# Mutating a nanobody against an Imm33 domain protein

The starting design is a 115-residue nanobody that rests all three CDR loops on its target, an Imm33 domain-containing immunity protein from Actinomycetes.

Target sequence: MITFINNAGAAIVSRKIVERTGNIKWMIRDVPLAPQDSGWRVLSDRDTAEYLDDPKNMTVVDFNELCNLEPACIGIYDLPIGSDIQLVVEPDRRRRWFDNKTEKEISFR

Starting nanobody: QLQLVESGGGLVQAGGSMRLSCAASRNGIIISMGWHRQAPGKQRELVAKIFIRITEYADSVKGRFTISRDNTKNTVYLQMNSLKVEDTAVYYCAARYIGAGSSYWGQGTQVTVSS

Residues are numbered sequentially along each chain, without an antibody scheme. In CDR1, Ile29 lies against target Thr48 and Ala49, and Ile31 against target Ile28 and Leu43. In CDR2, Phe51, Ile52 and Ile54 meet target Arg41, Leu52 and Ile12 respectively, while Lys49 and Arg53 form salt bridges with target Asp30 and Asp53. Framework Asn71 also hydrogen-bonds to that Asp53. In CDR3, Arg96 touches target Ile28, Ile98 covers target Trp26 and Leu43, and the backbone of Gly101 hydrogen-bonds to target Asp84.

All structures and effects on binding here are computed estimates, presumably reasonable but never measured.

1. Binder Glu56, in CDR2, has no stable contact with the target. Is the glutamate 56 to arginine mutant predicted to bind more strongly or more weakly than the starting design?

Result: Far more strongly, and the mutation is kept. Arg56 lies against target Val31, while binder Arg96 leaves target Ile28. The gain may come from the new contact and from replacing a negative charge with a positive one near target Asp30.

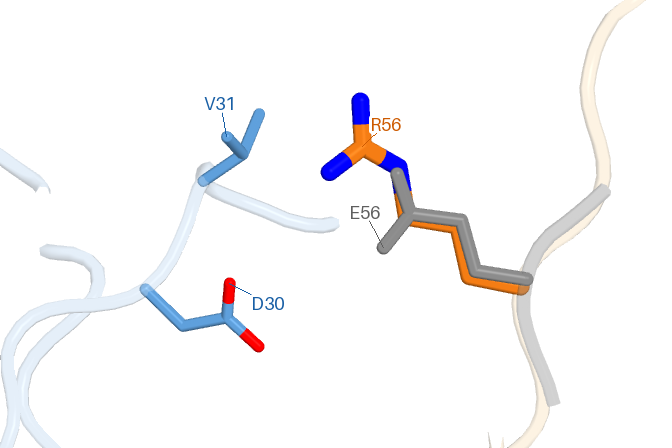
Glutamate 56 to arginine, with the old side chain in gray, the new one in orange, and target Asp30 and Val31 in blue. In every panel, a dashed line is a polar contact in that particular model; some don't hold up in repeat predictions, and the text doesn't count them.

2. Binder Gly101 hydrogen-bonds through its backbone to target Asp84. Would changing glycine 101 to glutamate improve the best design so far?

Result: Probably not; it looks far worse and is dropped. The mutant cannot be placed reliably on the target, so its contacts are unknown. A side chain here may crowd the interface or disfavor a backbone shape that glycine adopts easily.

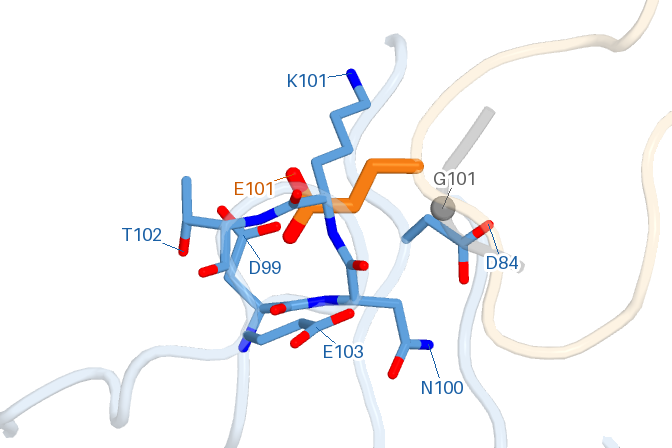
Glycine 101 to glutamate, overlaid on the earlier pose, with target Asp84 and Asp99 through Glu103.

3. Binder Phe51 rests on target Arg41. What does changing phenylalanine 51 to isoleucine do to predicted affinity?

Result: It lowers it sharply, so Phe51 stays. No dependable binding arrangement emerges. An aromatic ring can lie flat against arginine and attract its positive charge, and branched isoleucine, though also hydrophobic, probably cannot fill that role.

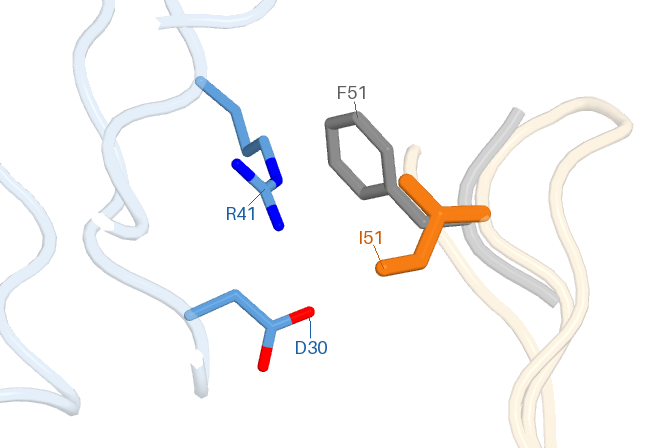
Phenylalanine 51 to isoleucine, overlaid on the earlier pose, with target Asp30 and Arg41.

4. Binder Ile98 sits on two strand residues of the target, Trp26 and Leu43. If we change isoleucine 98 to tyrosine, does the modelled binder hold on any differently?

Result: Yes, it loses much of its predicted hold, and Ile98 is retained. The nanobody takes a different pose, with Tyr98 against target Ile12, Met58 and Val60. The original site seems to suit an aliphatic side chain better than a ring with a polar group.

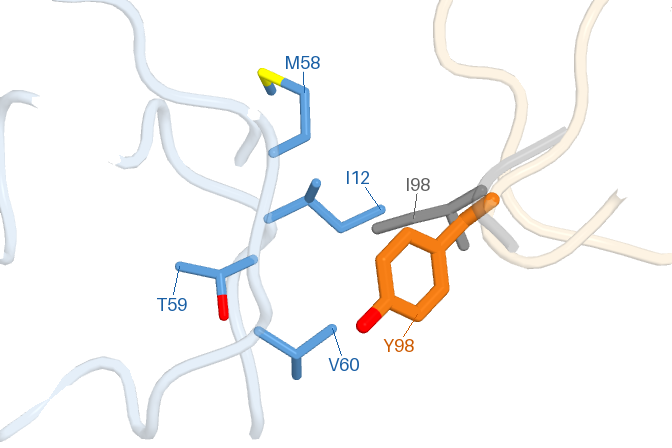
Isoleucine 98 to tyrosine, with the old binder overlaid on the new pose beside target Ile12, Met58, Thr59 and Val60.

5. Binder Gly101 meets the acidic target Asp84 through its backbone alone. Is the glycine 101 to arginine mutant expected to be a stronger or weaker binder than the best design so far?

Result: Much weaker, and it is set aside. Its position on the target is uncertain. Any attraction to target Asp84 is apparently outweighed by the loss of glycine's small size or flexibility.

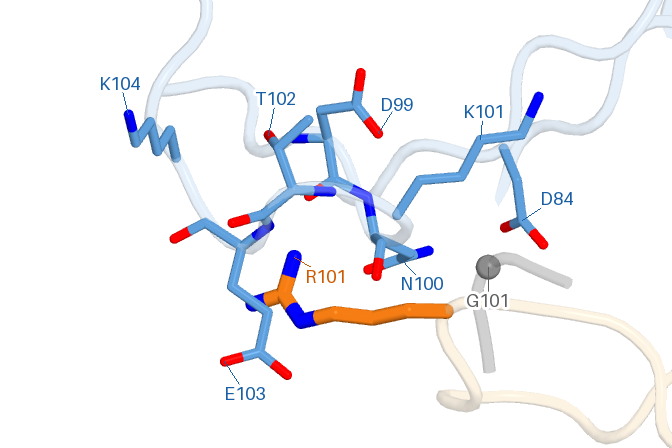
Glycine 101 to arginine, overlaid on the earlier pose, with target Asp84 and Asp99 through Lys104.

6. In the best design so far, binder Ile52 touches target Leu52 and Met58. Would changing isoleucine 52 to valine make the binder better?

Result: Probably not; the prediction is worse, and Ile52 stays. Val52 keeps target Met58 but trades target Leu52 for Pro55. With one carbon fewer, it may fill this hydrophobic patch less well as the loop currently sits.

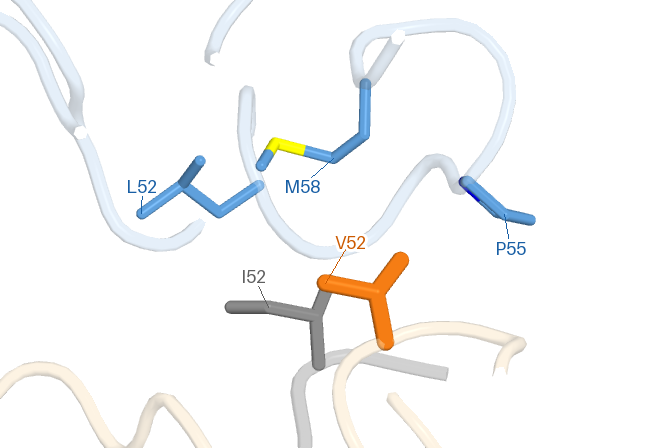
Isoleucine 52 to valine, with target Leu52, Pro55 and Met58.

7. Changing glycine 101 to aspartate adds a short acidic side chain where the binder's backbone bonds to target Asp84. What does this do to computed affinity?

Result: It lowers it greatly, and the mutant is discarded. No trustworthy pose is found. Repulsion from target Asp84 could contribute, but arginine also fares badly, so charge alone is an unlikely explanation.

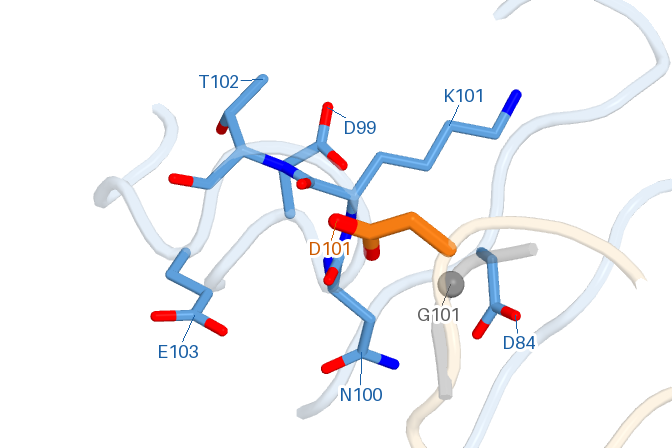
Glycine 101 to aspartate, overlaid on the earlier pose, with target Asp84 and Asp99 through Glu103.

8. Changing glycine 101 to glutamine puts a neutral side chain at the same backbone link to target Asp84. Does the binder hold on any differently?

Result: Yes, its predicted hold is far weaker, so glycine remains. The nanobody shifts to another pose, in which Gln101 has no consistent partner. This points again to size or backbone shape.

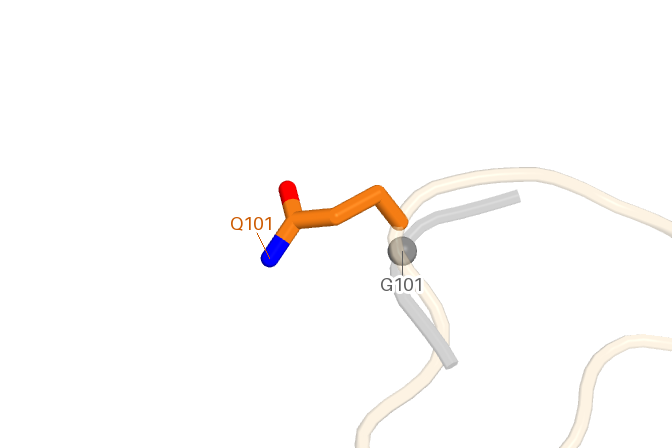
Glycine 101 to glutamine, with the old binder overlaid on the new pose and no target residue near enough to draw.

9. Serine adds only a small polar group to binder Gly101, the backbone partner of target Asp84. Is the glycine 101 to serine mutant a stronger or weaker predicted binder than the best design so far?

Result: Far weaker, and it is not kept. The complex again has no reliable arrangement. Since even serine is not tolerated, the position probably needs glycine itself.

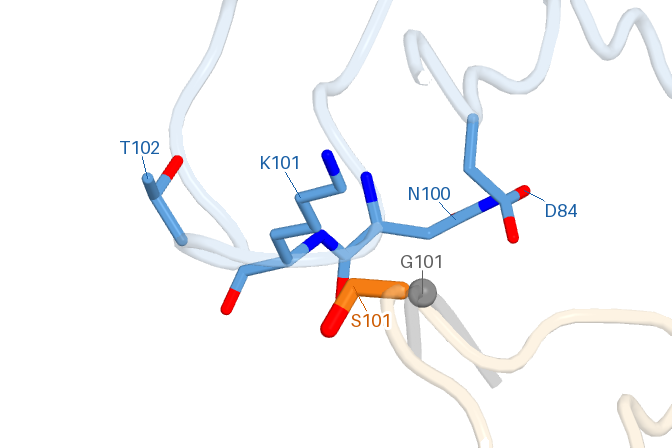
Glycine 101 to serine, overlaid on the earlier pose, with target Asp84, Asn100, Lys101 and Thr102.

10. Binder Ser102 only grazes target Asp84. Would changing serine 102 to tyrosine improve the design?

Result: Probably not; it is predicted to be worse, and Ser102 stays. Tyr102 finds no lasting contact, so the ring adds bulk without adding interface. The contacts say little more about the decline.

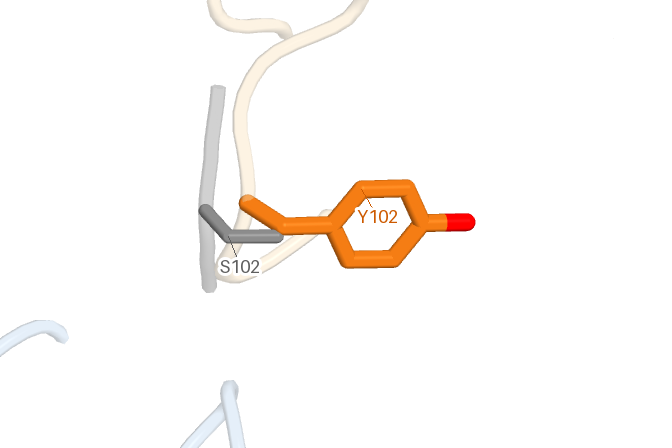
Serine 102 to tyrosine, with no target residue near enough to draw.

11. Binder Ile98 lies against target Trp26 and Leu43. What does changing isoleucine 98 to histidine do to expected affinity?

Result: It lowers it steeply, and the mutation is rejected. The mutant has no convincing placement. As with tyrosine, a flat and more polar side chain seems a poor match for this hydrophobic surface.

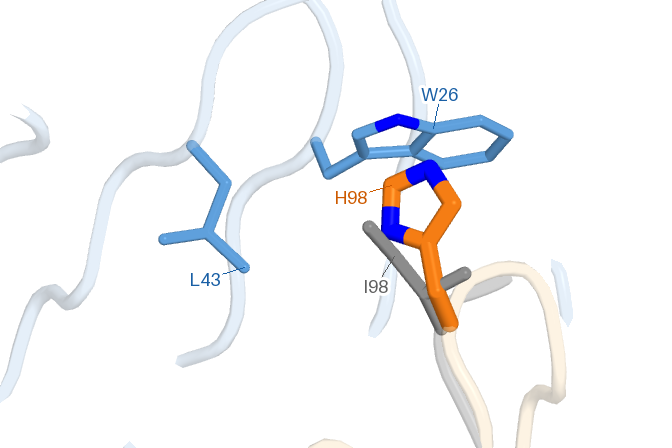
Isoleucine 98 to histidine, overlaid on the earlier pose, with target Trp26 and Leu43.

12. Binder Arg53 leans on target Asp53 and Pro55 and forms a salt bridge with the aspartate. If we change arginine 53 to lysine, does the binder hold on any differently?

Result: Yes, it is predicted to hold on better, and Lys53 joins Arg56 in the best design so far. Lysine keeps the same partners and the salt bridge, so the contacts do not explain the gain. Perhaps a less bulky residue fits more easily.

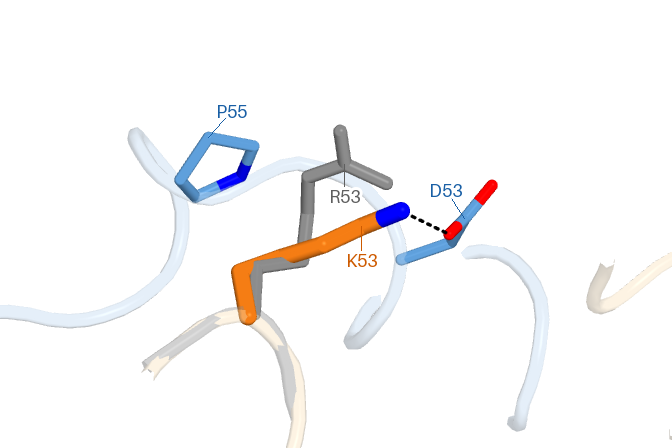
Arginine 53 to lysine, with target Asp53 and Pro55.

13. Binder Lys53 now pairs with target Asp53 and touches target Pro55. Is the lysine 53 to glycine mutant predicted to bind more strongly or more weakly than the best design so far?

Result: More strongly, and Gly53 is carried forward. It makes no stable contact itself, but its neighbors rearrange. Binder Phe51 gains target Ile28 and Asp30, and binder Ile52 moves from target Leu52 and Met58 to Arg41. A small, flexible residue may let CDR2 settle in a way that outweighs the lost salt bridge.

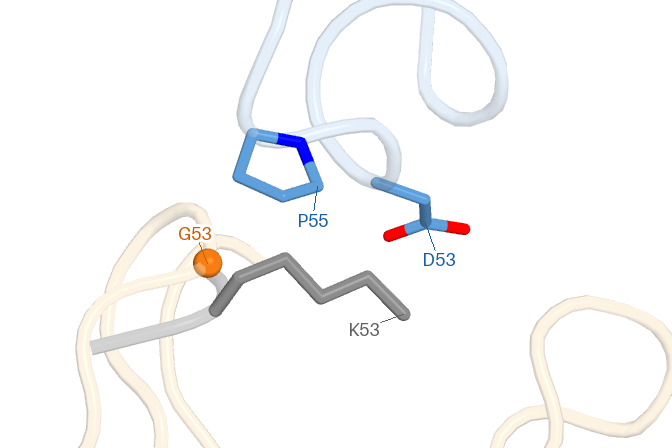
Lysine 53 to glycine, with target Asp53 and Pro55.

14. Binder Gly99 lightly brushes target Trp26, Asp84 and Asn100. Would changing glycine 99 to leucine make the binder better?

Result: Probably not; it looks far worse, so Gly99 stays. Leu99 reaches target Trp26 and Gln86, but binder Ile31 shifts from target Ile28 to Trp26. Binder Phe51 also loses target Asp30, and binder Ile98 loses target Leu43. The added bulk appears to make its own contacts at the expense of established ones.

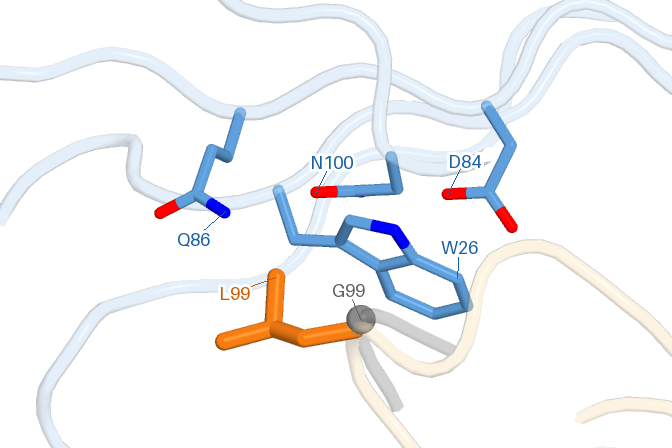
Glycine 99 to leucine, with target Trp26, Asp84, Gln86 and Asn100.

15. Binder Ala100 has only faint contact with target Asp84 and Asn100. What does changing alanine 100 to lysine do to predicted affinity?

Result: It leaves it about unchanged, and Ala100 is retained. Lys100 skims target Asn100 and forms no salt bridge, while binder Ile52 loses target Leu43. This position probably lies at the rim of the interface.

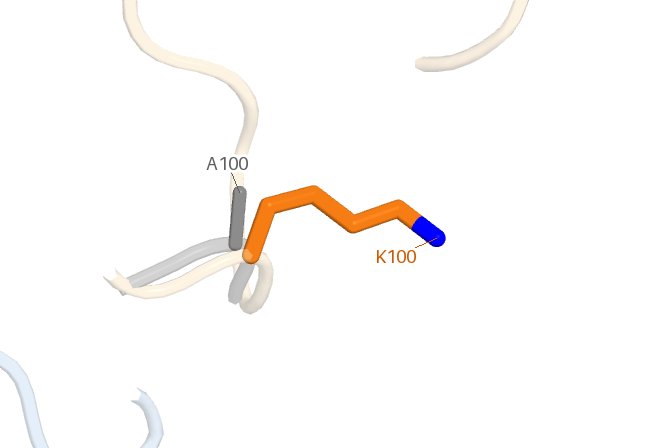
Alanine 100 to lysine, with no target residue near enough to draw.

16. With Gly53 beside it, binder Ile52 now rests on target Arg41 and Leu43. If we change isoleucine 52 to valine in this setting, does the modelled hold differ?

Result: Not really; it is much the same, and Ile52 stays. Val52 meets target Leu52 and Met58. Binder Ile31 gains target Leu43 and binder Arg56 gains target Leu33, while binder Phe51 loses target Ile28 and Asp30 and binder Ile54 loses target Leu33. These changes may cancel. The same mutation is harmful in mutant 6, so its cost seems to depend on the neighboring residue.

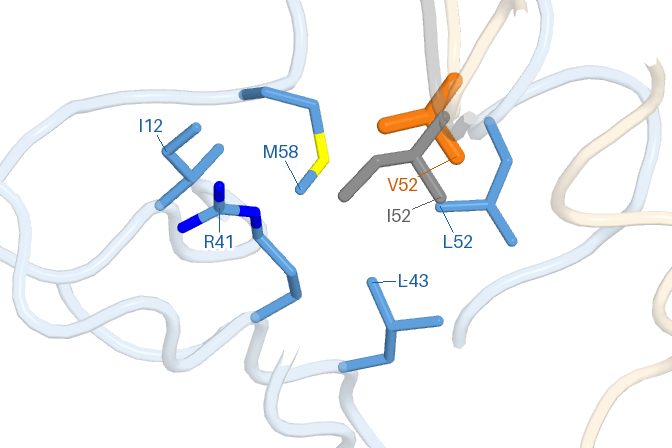
Isoleucine 52 to valine, with target Ile12, Arg41, Leu43, Leu52 and Met58.

17. Binder Thr55 has no regular partner on the target. Is the threonine 55 to proline mutant expected to be a stronger or weaker binder than the best design so far?

Result: Neither; it is about on par and is not adopted. Pro55 also lacks a stable contact, and the loop apparently accepts its stiffer backbone without benefit.

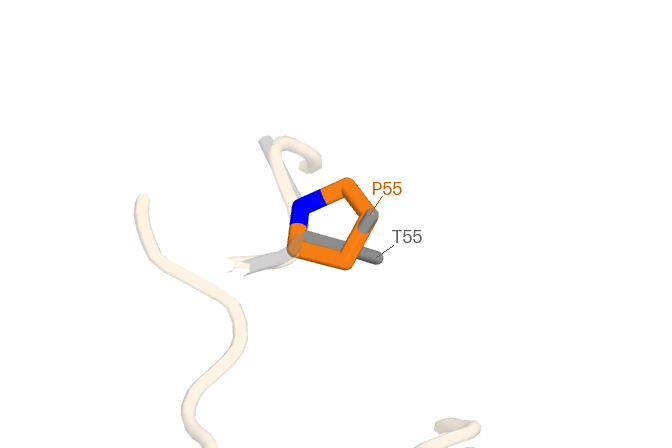
Threonine 55 to proline, with no target residue near enough to draw.

18. Binder Ala100 just reaches target Asp84 and Asn100. Would changing alanine 100 to glycine improve the binder?

Result: Probably not; the prediction is essentially unchanged, and alanine stays. Gly100 keeps the same marginal contacts. Together with the lysine mutant, this suggests that the side chain here matters little.

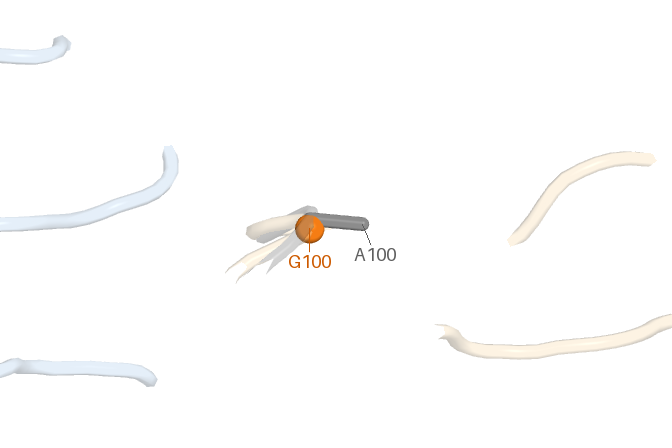
Alanine 100 to glycine, with no target residue near enough to draw.

The best design overall is mutant 13, which differs from the start by glutamate 56 to arginine and arginine 53 to glycine. It is predicted to bind far better than the starting design, and its interface is modelled with confidence.

Final nanobody: QLQLVESGGGLVQAGGSMRLSCAASRNGIIISMGWHRQAPGKQRELVAKIFIGITRYADSVKGRFTISRDNTKNTVYLQMNSLKVEDTAVYYCAARYIGAGSSYWGQGTQVTVSS

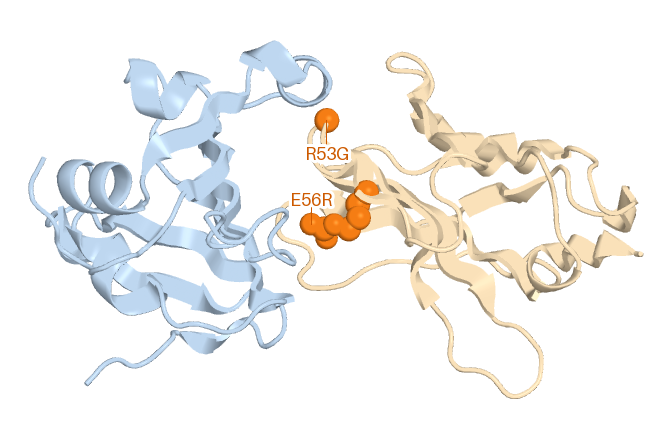
The whole final complex, with the target in pale blue, the binder in pale orange and the side chains that differ from the start as orange spheres.

For this target, the predictions favor hydrophobic contact with the strands, bordered by polar interactions. They prefer an aromatic Phe51 on the binder, against target Ile28, Asp30 and Arg41, and an aliphatic Ile98 against target Trp26 and Leu43. Binder Ile29, Ile31, Ile52 and Ile54 extend the packing, and binder Lys49 and Arg96 form salt bridges with target Asp30 and Asp84, though of these only position 52 is tested.

At binder position 56, arginine is strongly favored over glutamate. It lies on target Val31 and hydrogen-bonds to its backbone, despite the like charge of target Arg41 nearby. Glycine is favored at binder position 53, where it seems to help its neighbors pack, and especially at 101, where the backbone bonds to target Asp84. Binder positions 55 and 100 tolerate the mutations tried but gain nothing. The predictions argue against removing the binder's ring at 51, placing polar rings at 98, adding bulk at 99 or 102, or giving 101 even a small side chain.